# Substitutions in a minibinder against a bacterial dodecin domain-containing protein

The starting design is an 86-residue minibinder that lays its single strand alongside a strand of the target, a bacterial dodecin domain-containing protein.

Target: MAKAKSKKTRGGGESVYRITELVGTSPVSWEDAVQRAVATAAGSLRDLRIADIEKLDVKIDGGKVVAYRARVALSFKYES

Starting design: SEKEELRILAEIVKATEAKNRLTIEIEDDGSKLAFLRALQASKTKEEFGERIKALLTKMGMESESTLAAMGRVFAQAFDPLKAKLQ

The predicted pose of the binder on its target:
């Protein structure tokens, strides 16, 4: 399940962005874990502005990769 | 001796975490030992990276980009980890 943590950050002087931290998980890949986290946070993700990969994890059990996890910081343009 | 090998493996995981933004959680002792044996068998950081990629492929990792990232992370950790085996 994705975990959301929202924090407001001032951008480079022209725009204000909201930053949300999420952890996504996937049985398939880090790429899928990121996509699942982003989808959960925004509902529809065609317009994702910025994704920053903060940390990547792989879980191994019983001689197999059982989970991929990605902690990501998503930046969305602030809109009231 | 097996307990000592598992302690060395825990140090491998911790050193990888400290040097890179990538973490590996290994829950079973058999898998931990497989990673340790890959380290013991390797003479260079490049060989270690390749052995880790082969091991992860056998464990079901299919993404080439993920495998490449994992190989790079372990190769960078090779020298300090190998030194601890001596």
């Amino acid at each position: 399940m994705a975990k959301a943590k929202s924090k407001k950050t001032r951008g480079g002087g022209e725009s204000v962005y909201r930053i949300t931290e999420l952890v996504g998980t996937s049985p398939v890949s880090w790429e899928d874990a990121v996509q699942r986290a982003v989808a959960t946070a925004a509902g529809s993700l065609r317009d994702l502005r910025i994704a920053d990969i903060e940390k990547l994890d792989v879980k191994i059990d019983g001689g197999k990769v059982v989970a991929y996890r990605a902690r990501v910081a998503l930046s969305f343009k602030y809109e009231s | 001796s097996e307990k000592e090998e598992l302690r060395i493996l825990a140090e491998i995981v911790k050193a990888t975490e400290a040097k890179n933004r990538l973490t590996i959680e290994i829950e079973d002792d058999g898998s931990k030992l497989a990673f340790l044996r890959a380290l013991q068998a390797s003479k260079t950081k490049e060989e270690f990276g390749e052995r880790i990629k082969a091991l992860l492929t056998k464990m079901g990792m299919e993404s080439e980009s993920t495998l490449a990232a994992m190989g790079r992370v372990f190769a960078q950790a090779f020298d300090p980890l190998k030194a601890k085996l001596q």

Structures and outcomes are computed, not measured: each substitution's effect is inferred from a predicted interface.

Binder residues 21 to 27 form backbone hydrogen bonds with target Leu56, Val58 and Ile60. Binder Asp28 and Ser31 meet the target's Gly62–Gly63 loop, while side chains from the binder's helices and a connecting loop cover target Trp30, Val58, Ile60 and Val65. Each round alters the current lead, initially the starting design.

## Round 1: position 22

With methionine in place of Leu22, predicted affinity is about level, and leucine stays. Both side chains rest against target Trp30 and Leu56, suggesting that either hydrophobic shape fits.

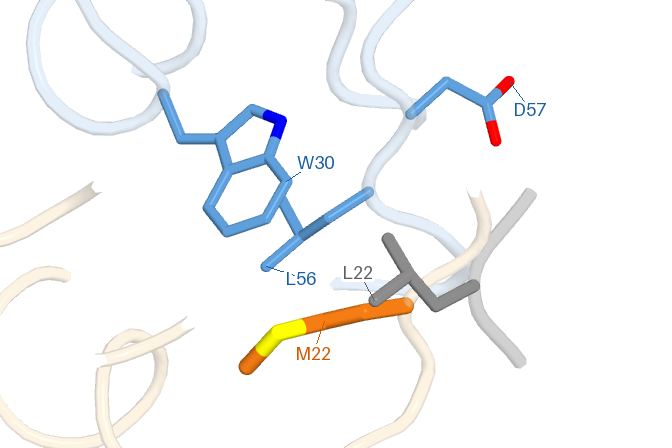
Methionine (orange) in place of Leu22 (gray), with target Trp30, Leu56 and Asp57 (blue). In every panel, a dashed line is a polar contact in that particular model; a bond that most other predictions lack is treated as absent in the text.

## Round 2: positions 69 and 70

Threonine in place of Ala69, together with glutamine in place of Met70, is predicted to be detrimental, and both are dropped. Ala69 has no steady target contact, whereas Met70 covers target Trp30 and Val58. A polar amide may suit that greasy patch poorly, but the variant cannot be placed reliably and neither change is tested alone.

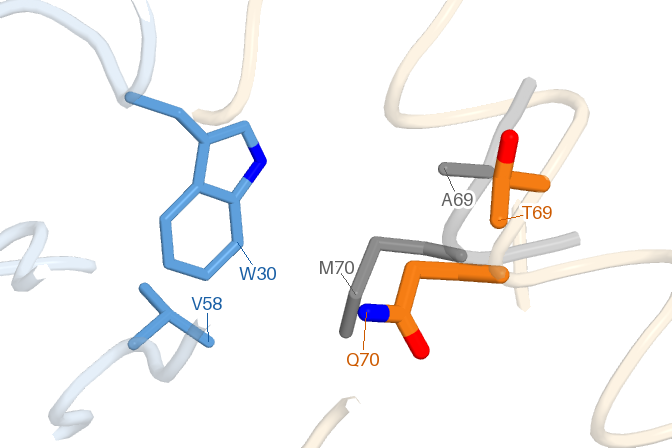
Threonine in place of Ala69 and glutamine in place of Met70, with target Trp30 and Val58.

## Round 3: position 31

With glutamine in place of Ser31, the binder is expected to bind far more weakly, so serine stays. Serine hydrogen-bonds to the backbone of target Gly63. Glutamine may be too long for this spot, though there is no dependable model of the variant to confirm it.

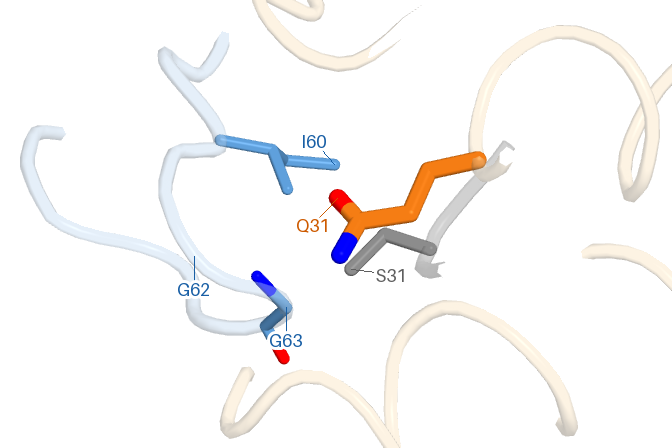
Glutamine in place of Ser31, with target Ile60, Gly62 and Gly63.

## Round 4: position 23

The variant with serine in place of Thr23 is a stronger predicted binder and becomes the current lead. Serine keeps the backbone pairing with target Leu56 and Val58 and the hydrogen bond to Asp57, but loses the one to Lys55. These contacts do not explain the gain.

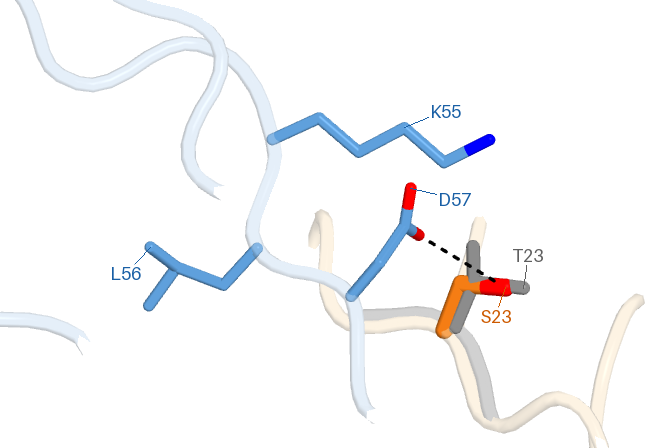
Serine in place of Thr23, with target Lys55, Leu56 and Asp57.

## Round 5: position 28

Bearing asparagine in place of Asp28, the binder is predicted to bind far less strongly, and aspartate stays. Asp28 hydrogen-bonds to the backbone of target Gly62 and lies near the similarly charged Asp61. Removing that repulsion might seem helpful, yet the variant's placement becomes uncertain. The carboxylate may matter for the hydrogen bond or the shape of the binder's loop.

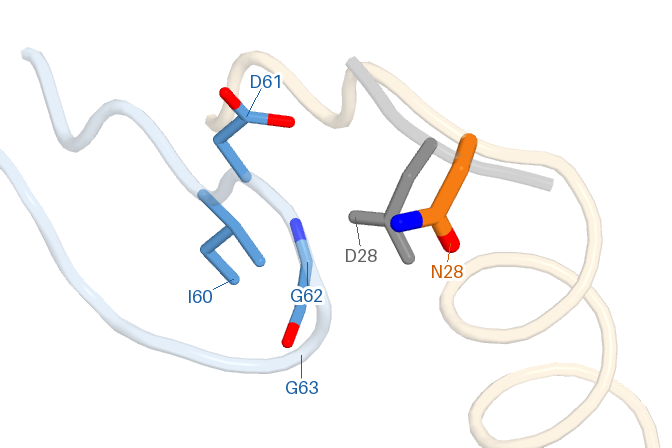
Asparagine in place of Asp28, with target Asp61, Gly62 and Gly63.

## Round 6: positions 66 and 69

Aspartate in place of Thr66, with isoleucine in place of Ala69, is computed to enhance affinity, and both enter the current lead. Asp66 still touches target Trp30 and adds a hydrogen bond to its backbone, while Ile69 reaches the tryptophan that alanine does not. Elsewhere, binder Ile24 loses target Ile60 and binder Met61 loses target Val58. A fuller grip on Trp30 plausibly explains the gain, but neither substitution can be credited alone.

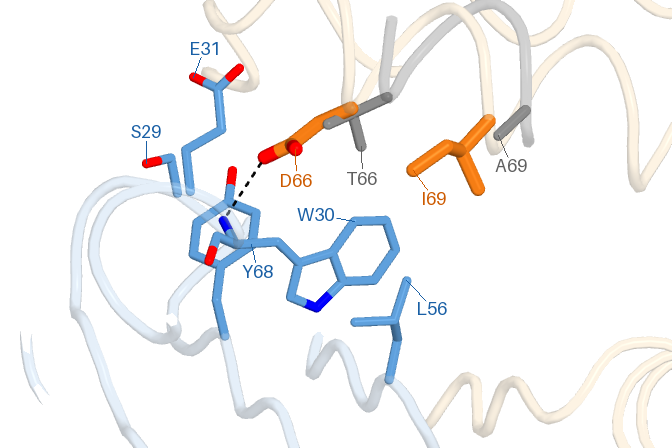
Aspartate in place of Thr66 and isoleucine in place of Ala69, with target Ser29, Trp30 and Glu31.

## Round 7: position 27

Glycine in place of Glu27 leaves predicted affinity essentially flat and is not adopted. Contact with target Lys59 and Asp61 disappears, but the backbone hydrogen bond with Ile60 survives, suggesting that the main chain does the work here.

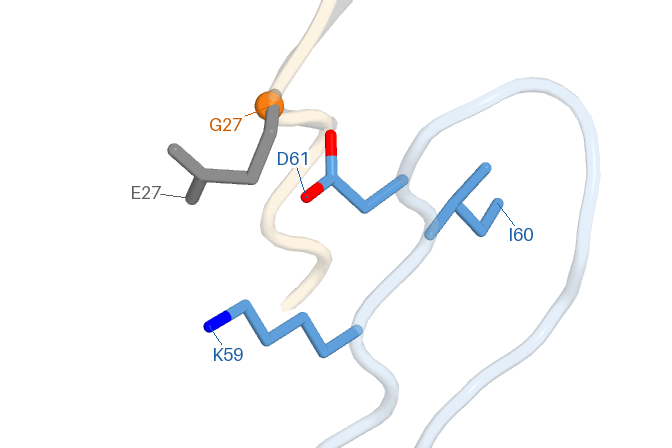
Glycine in place of Glu27, with target Lys59, Ile60 and Asp61.

## Round 8: position 23

Little effect on affinity is expected from histidine in place of Ser23, so serine stays. Both now lie against target Asp57 and pair through the backbone with Leu56 and Val58. The ring apparently fits without adding anything.

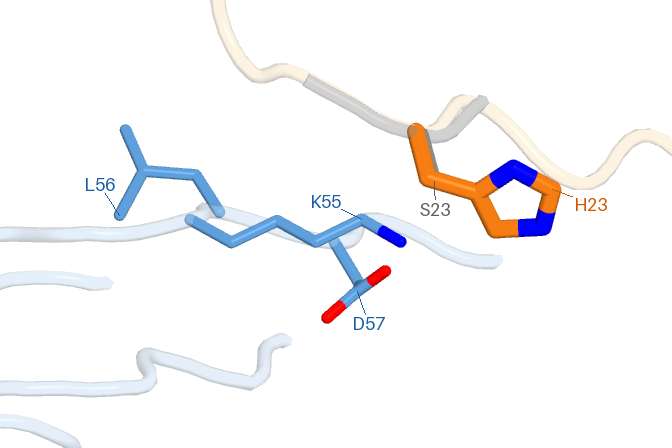
Histidine in place of Ser23, with target Lys55, Leu56 and Asp57.

## Round 9: position 31

With asparagine in place of Ser31, modelled binding is far weaker, and the change is dropped. The residue trades its hydrogen bond to target Gly63 for contact with Ile60. Binder Asp28 no longer nestles against target Asp61 and Gly62, and binder Asp66 comes near the like charge of target Glu31. As with glutamine, extra bulk may unsettle the fit against the loop.

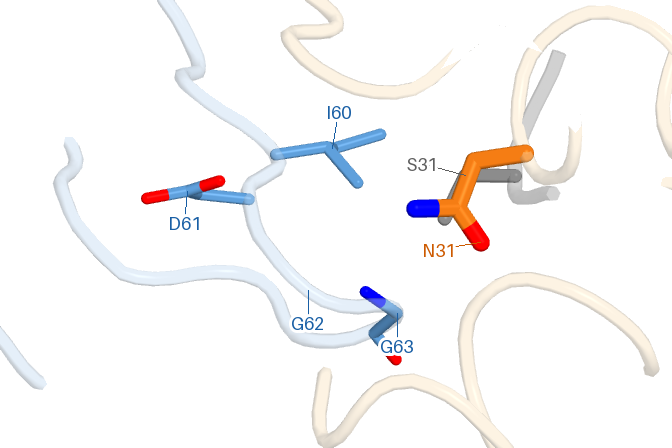
Asparagine in place of Ser31, with target Ile60, Asp61, Gly62 and Gly63.

## Round 10: position 28

Isoleucine in place of Asp28 makes a far weaker predicted binder and is rejected. No trustworthy bound arrangement emerges. A hydrocarbon side chain cannot hydrogen-bond to target Gly62, and since polar asparagine also fares badly, the preference seems specific to aspartate.

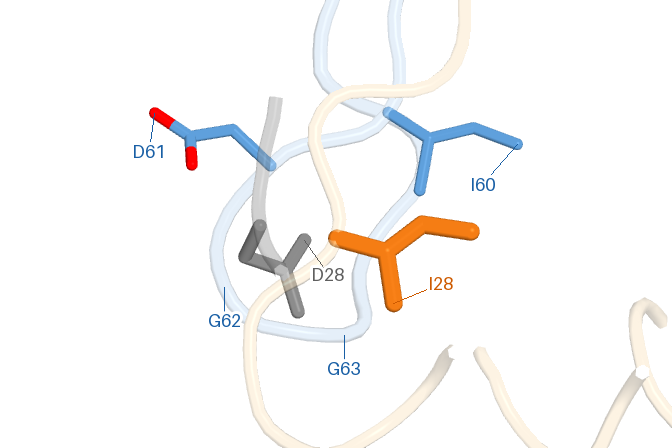
Isoleucine in place of Asp28, laid onto the earlier design's pose, with target Asp61, Gly62 and Gly63.

## Round 11: position 61

Carrying phenylalanine in place of Met61, the binder is expected to bind much less strongly, so methionine stays. Met61 sits against target Val65 and Tyr68. A rigid ring may not fit where a flexible chain does, although the variant's position is too uncertain to show this.

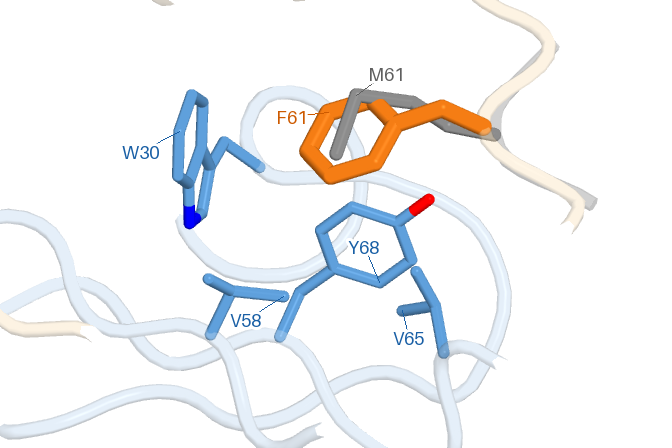
Phenylalanine in place of Met61, with target Trp30, Val58, Val65 and Tyr68.

## Round 12: positions 31 and 61

Threonine in place of Ser31, with tryptophan in place of Met61, is computed to reduce affinity sharply, and neither is kept. In the lead, these positions meet target Gly63 and target Val65 and Tyr68, respectively; the variant gives no reliable complex. Both changes add bulk at sensitive sites, and either could be responsible.

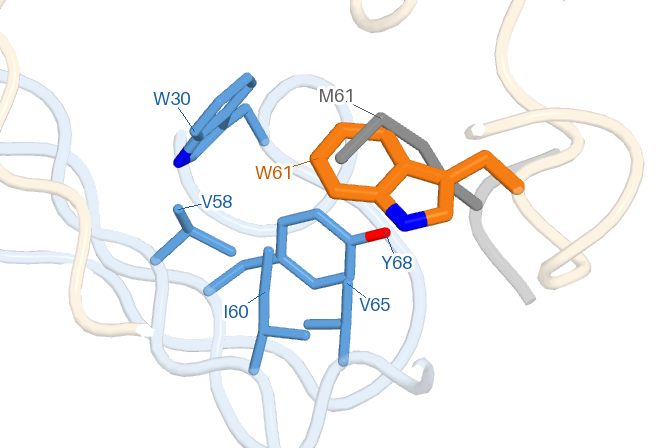
Tryptophan in place of Met61, with target Trp30, Val58, Val65 and Tyr68.

## Round 13: position 17

With phenylalanine in place of Glu17, predicted affinity goes up, and this variant becomes the current lead. Neither residue, in the binder's first helix, steadily touches the target. Binder Met70 gains contact with target Val58, while binder Leu22 and Asp28 lose packing against target Trp30 and Gly62, respectively. The effect may be indirect; the contacts do not account for it.

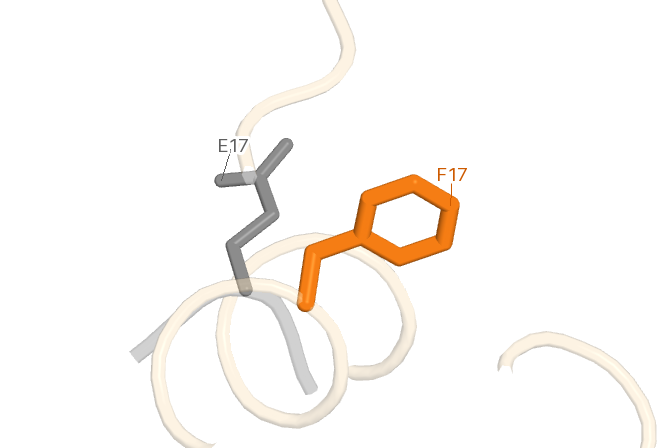
Phenylalanine in place of Glu17, with no target residue close enough to draw.

## Round 14: position 61

The predicted effect of arginine in place of Met61 is strongly detrimental, so methionine stays. Arginine gives up target Val65 and Tyr68, probably because a charged group suits that nonpolar surface poorly. Binder Arg21 also loses its salt bridge to target Asp52, its contact with Glu54 and its backbone bond with Leu56. New contacts, including a salt bridge from binder Glu25 to target Arg69, evidently do not compensate.

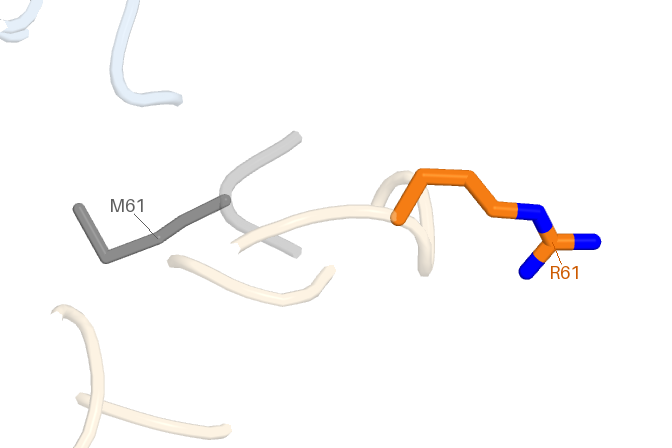
Arginine in place of Met61, with the old binder laid onto the new pose and no target residue close enough to draw.

## Round 15: positions 21 and 66

With isoleucine in place of Arg21 and threonine in place of Asp66, the binder is predicted to bind far more weakly, and both are dropped. Ile21 keeps the backbone bond with target Leu56 and touches Ile53, but forfeits the Asp52 salt bridge and the Glu54 contact. Thr66 touches target Trp30 without bonding to its backbone, and binder Ile69 loses that tryptophan. Either lost polar interaction could matter.

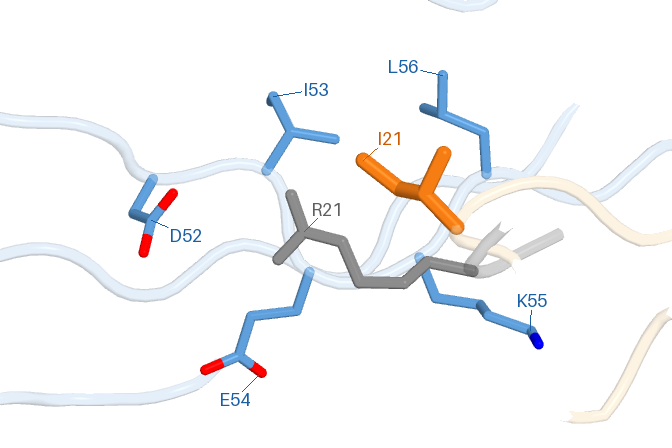
Isoleucine in place of Arg21, with target Asp52, Ile53, Glu54 and Leu56.

## Round 16: position 35

Methionine in place of Phe35 gives a binder modelled as about equally effective, and phenylalanine stays. The ring lies against target Ile60, which methionine only grazes. The hydrogen bond to target Gly63 passes from binder Ser31 to Asp28, which may help preserve the hold on the loop.

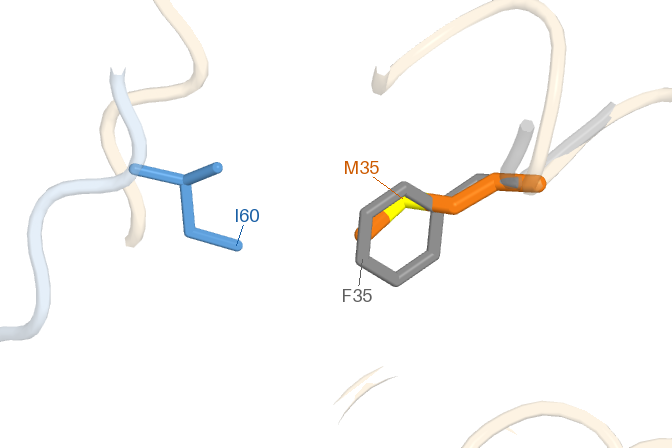
Methionine in place of Phe35, with target Ile60.

## Round 17: position 59

Bearing leucine in place of Met59, the binder has nearly unchanged predicted strength, so methionine stays. Leucine reproduces the contacts with target Ile60, Gly63 and Lys64 and the backbone bond with Val65. Binder Asp28 again takes over Ser31's hydrogen bond, hinting that serine's small size matters more than that bond.

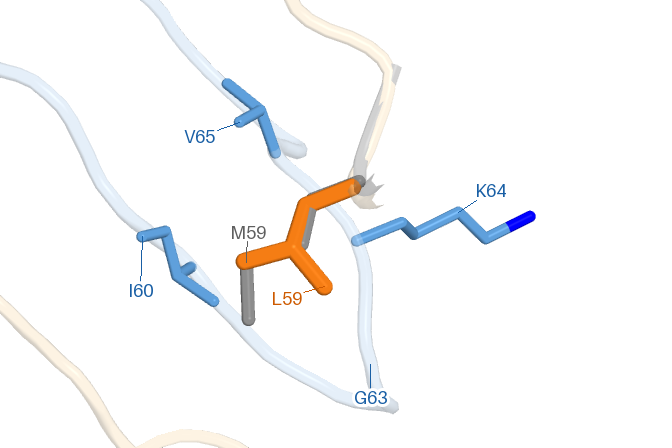
Leucine in place of Met59, with target Ile60, Gly63, Lys64 and Val65.

## Round 18: position 25

Arginine in place of Glu25 is computed to be roughly affinity-neutral and is not adopted. Backbone bonds with target Val58 and Ile60 persist. Arginine gains a salt bridge to target Asp57 but sits near the target's positive Lys59 and Arg69, so attraction and repulsion may cancel.

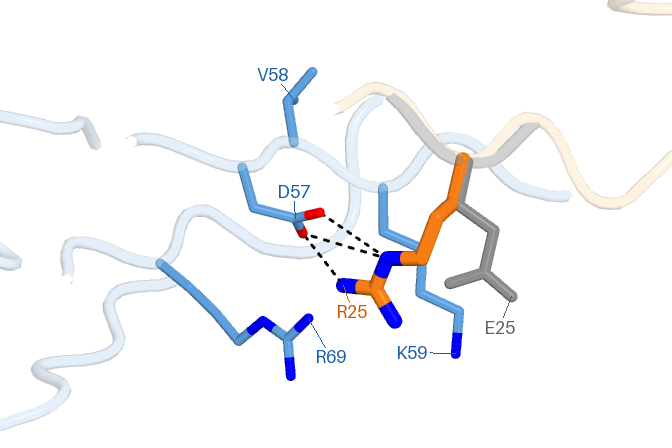
Arginine in place of Glu25, with target Asp57, Val58, Lys59 and Arg69.

## The final design

The best design is the lead from round 13, predicted to bind far better than the start. It carries the substitutions to Phe17, Ser23, Asp66 and Ile69.

Final design: SEKEELRILAEIVKATFAKNRLSIEIEDDGSKLAFLRALQASKTKEEFGERIKALLTKMGMESESDLAIMGRVFAQAFDPLKAKLQ

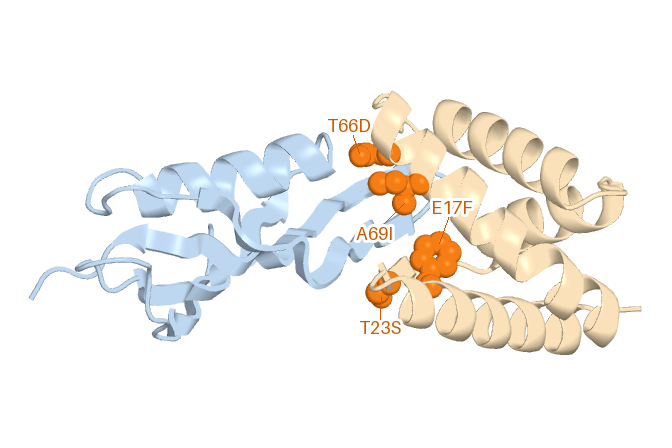
The final complex, with the target pale blue, the binder pale orange and side chains that differ from the start as orange spheres.

## What this target wants

The predictions favor a binder strand paired with the backbone of target Leu56, Val58 and Ile60. Side chains at binder positions 22, 25 and 27 tolerate the changes tried, and serine or histidine serves at 23. Binder Arg21, bridging to target Asp52, looks worth keeping, though its loss is tested only in a pair.

Around target Trp30, the models prefer binder Asp66 and Ile69 together, alongside hydrophobic Met70. Near target Ile60, more than one nonpolar side chain serves at binder positions 35 and 59. Phenylalanine is favored over glutamate at 17, for unclear reasons.

The strictest predicted preferences are for aspartate at binder position 28 and a small serine at 31, both facing the target's glycine loop, and a flexible, nonpolar methionine at 61, against target Val65 and Tyr68. The predictions argue against uncharged replacements at 28, larger side chains at 31, and aromatic or positively charged ones at 61.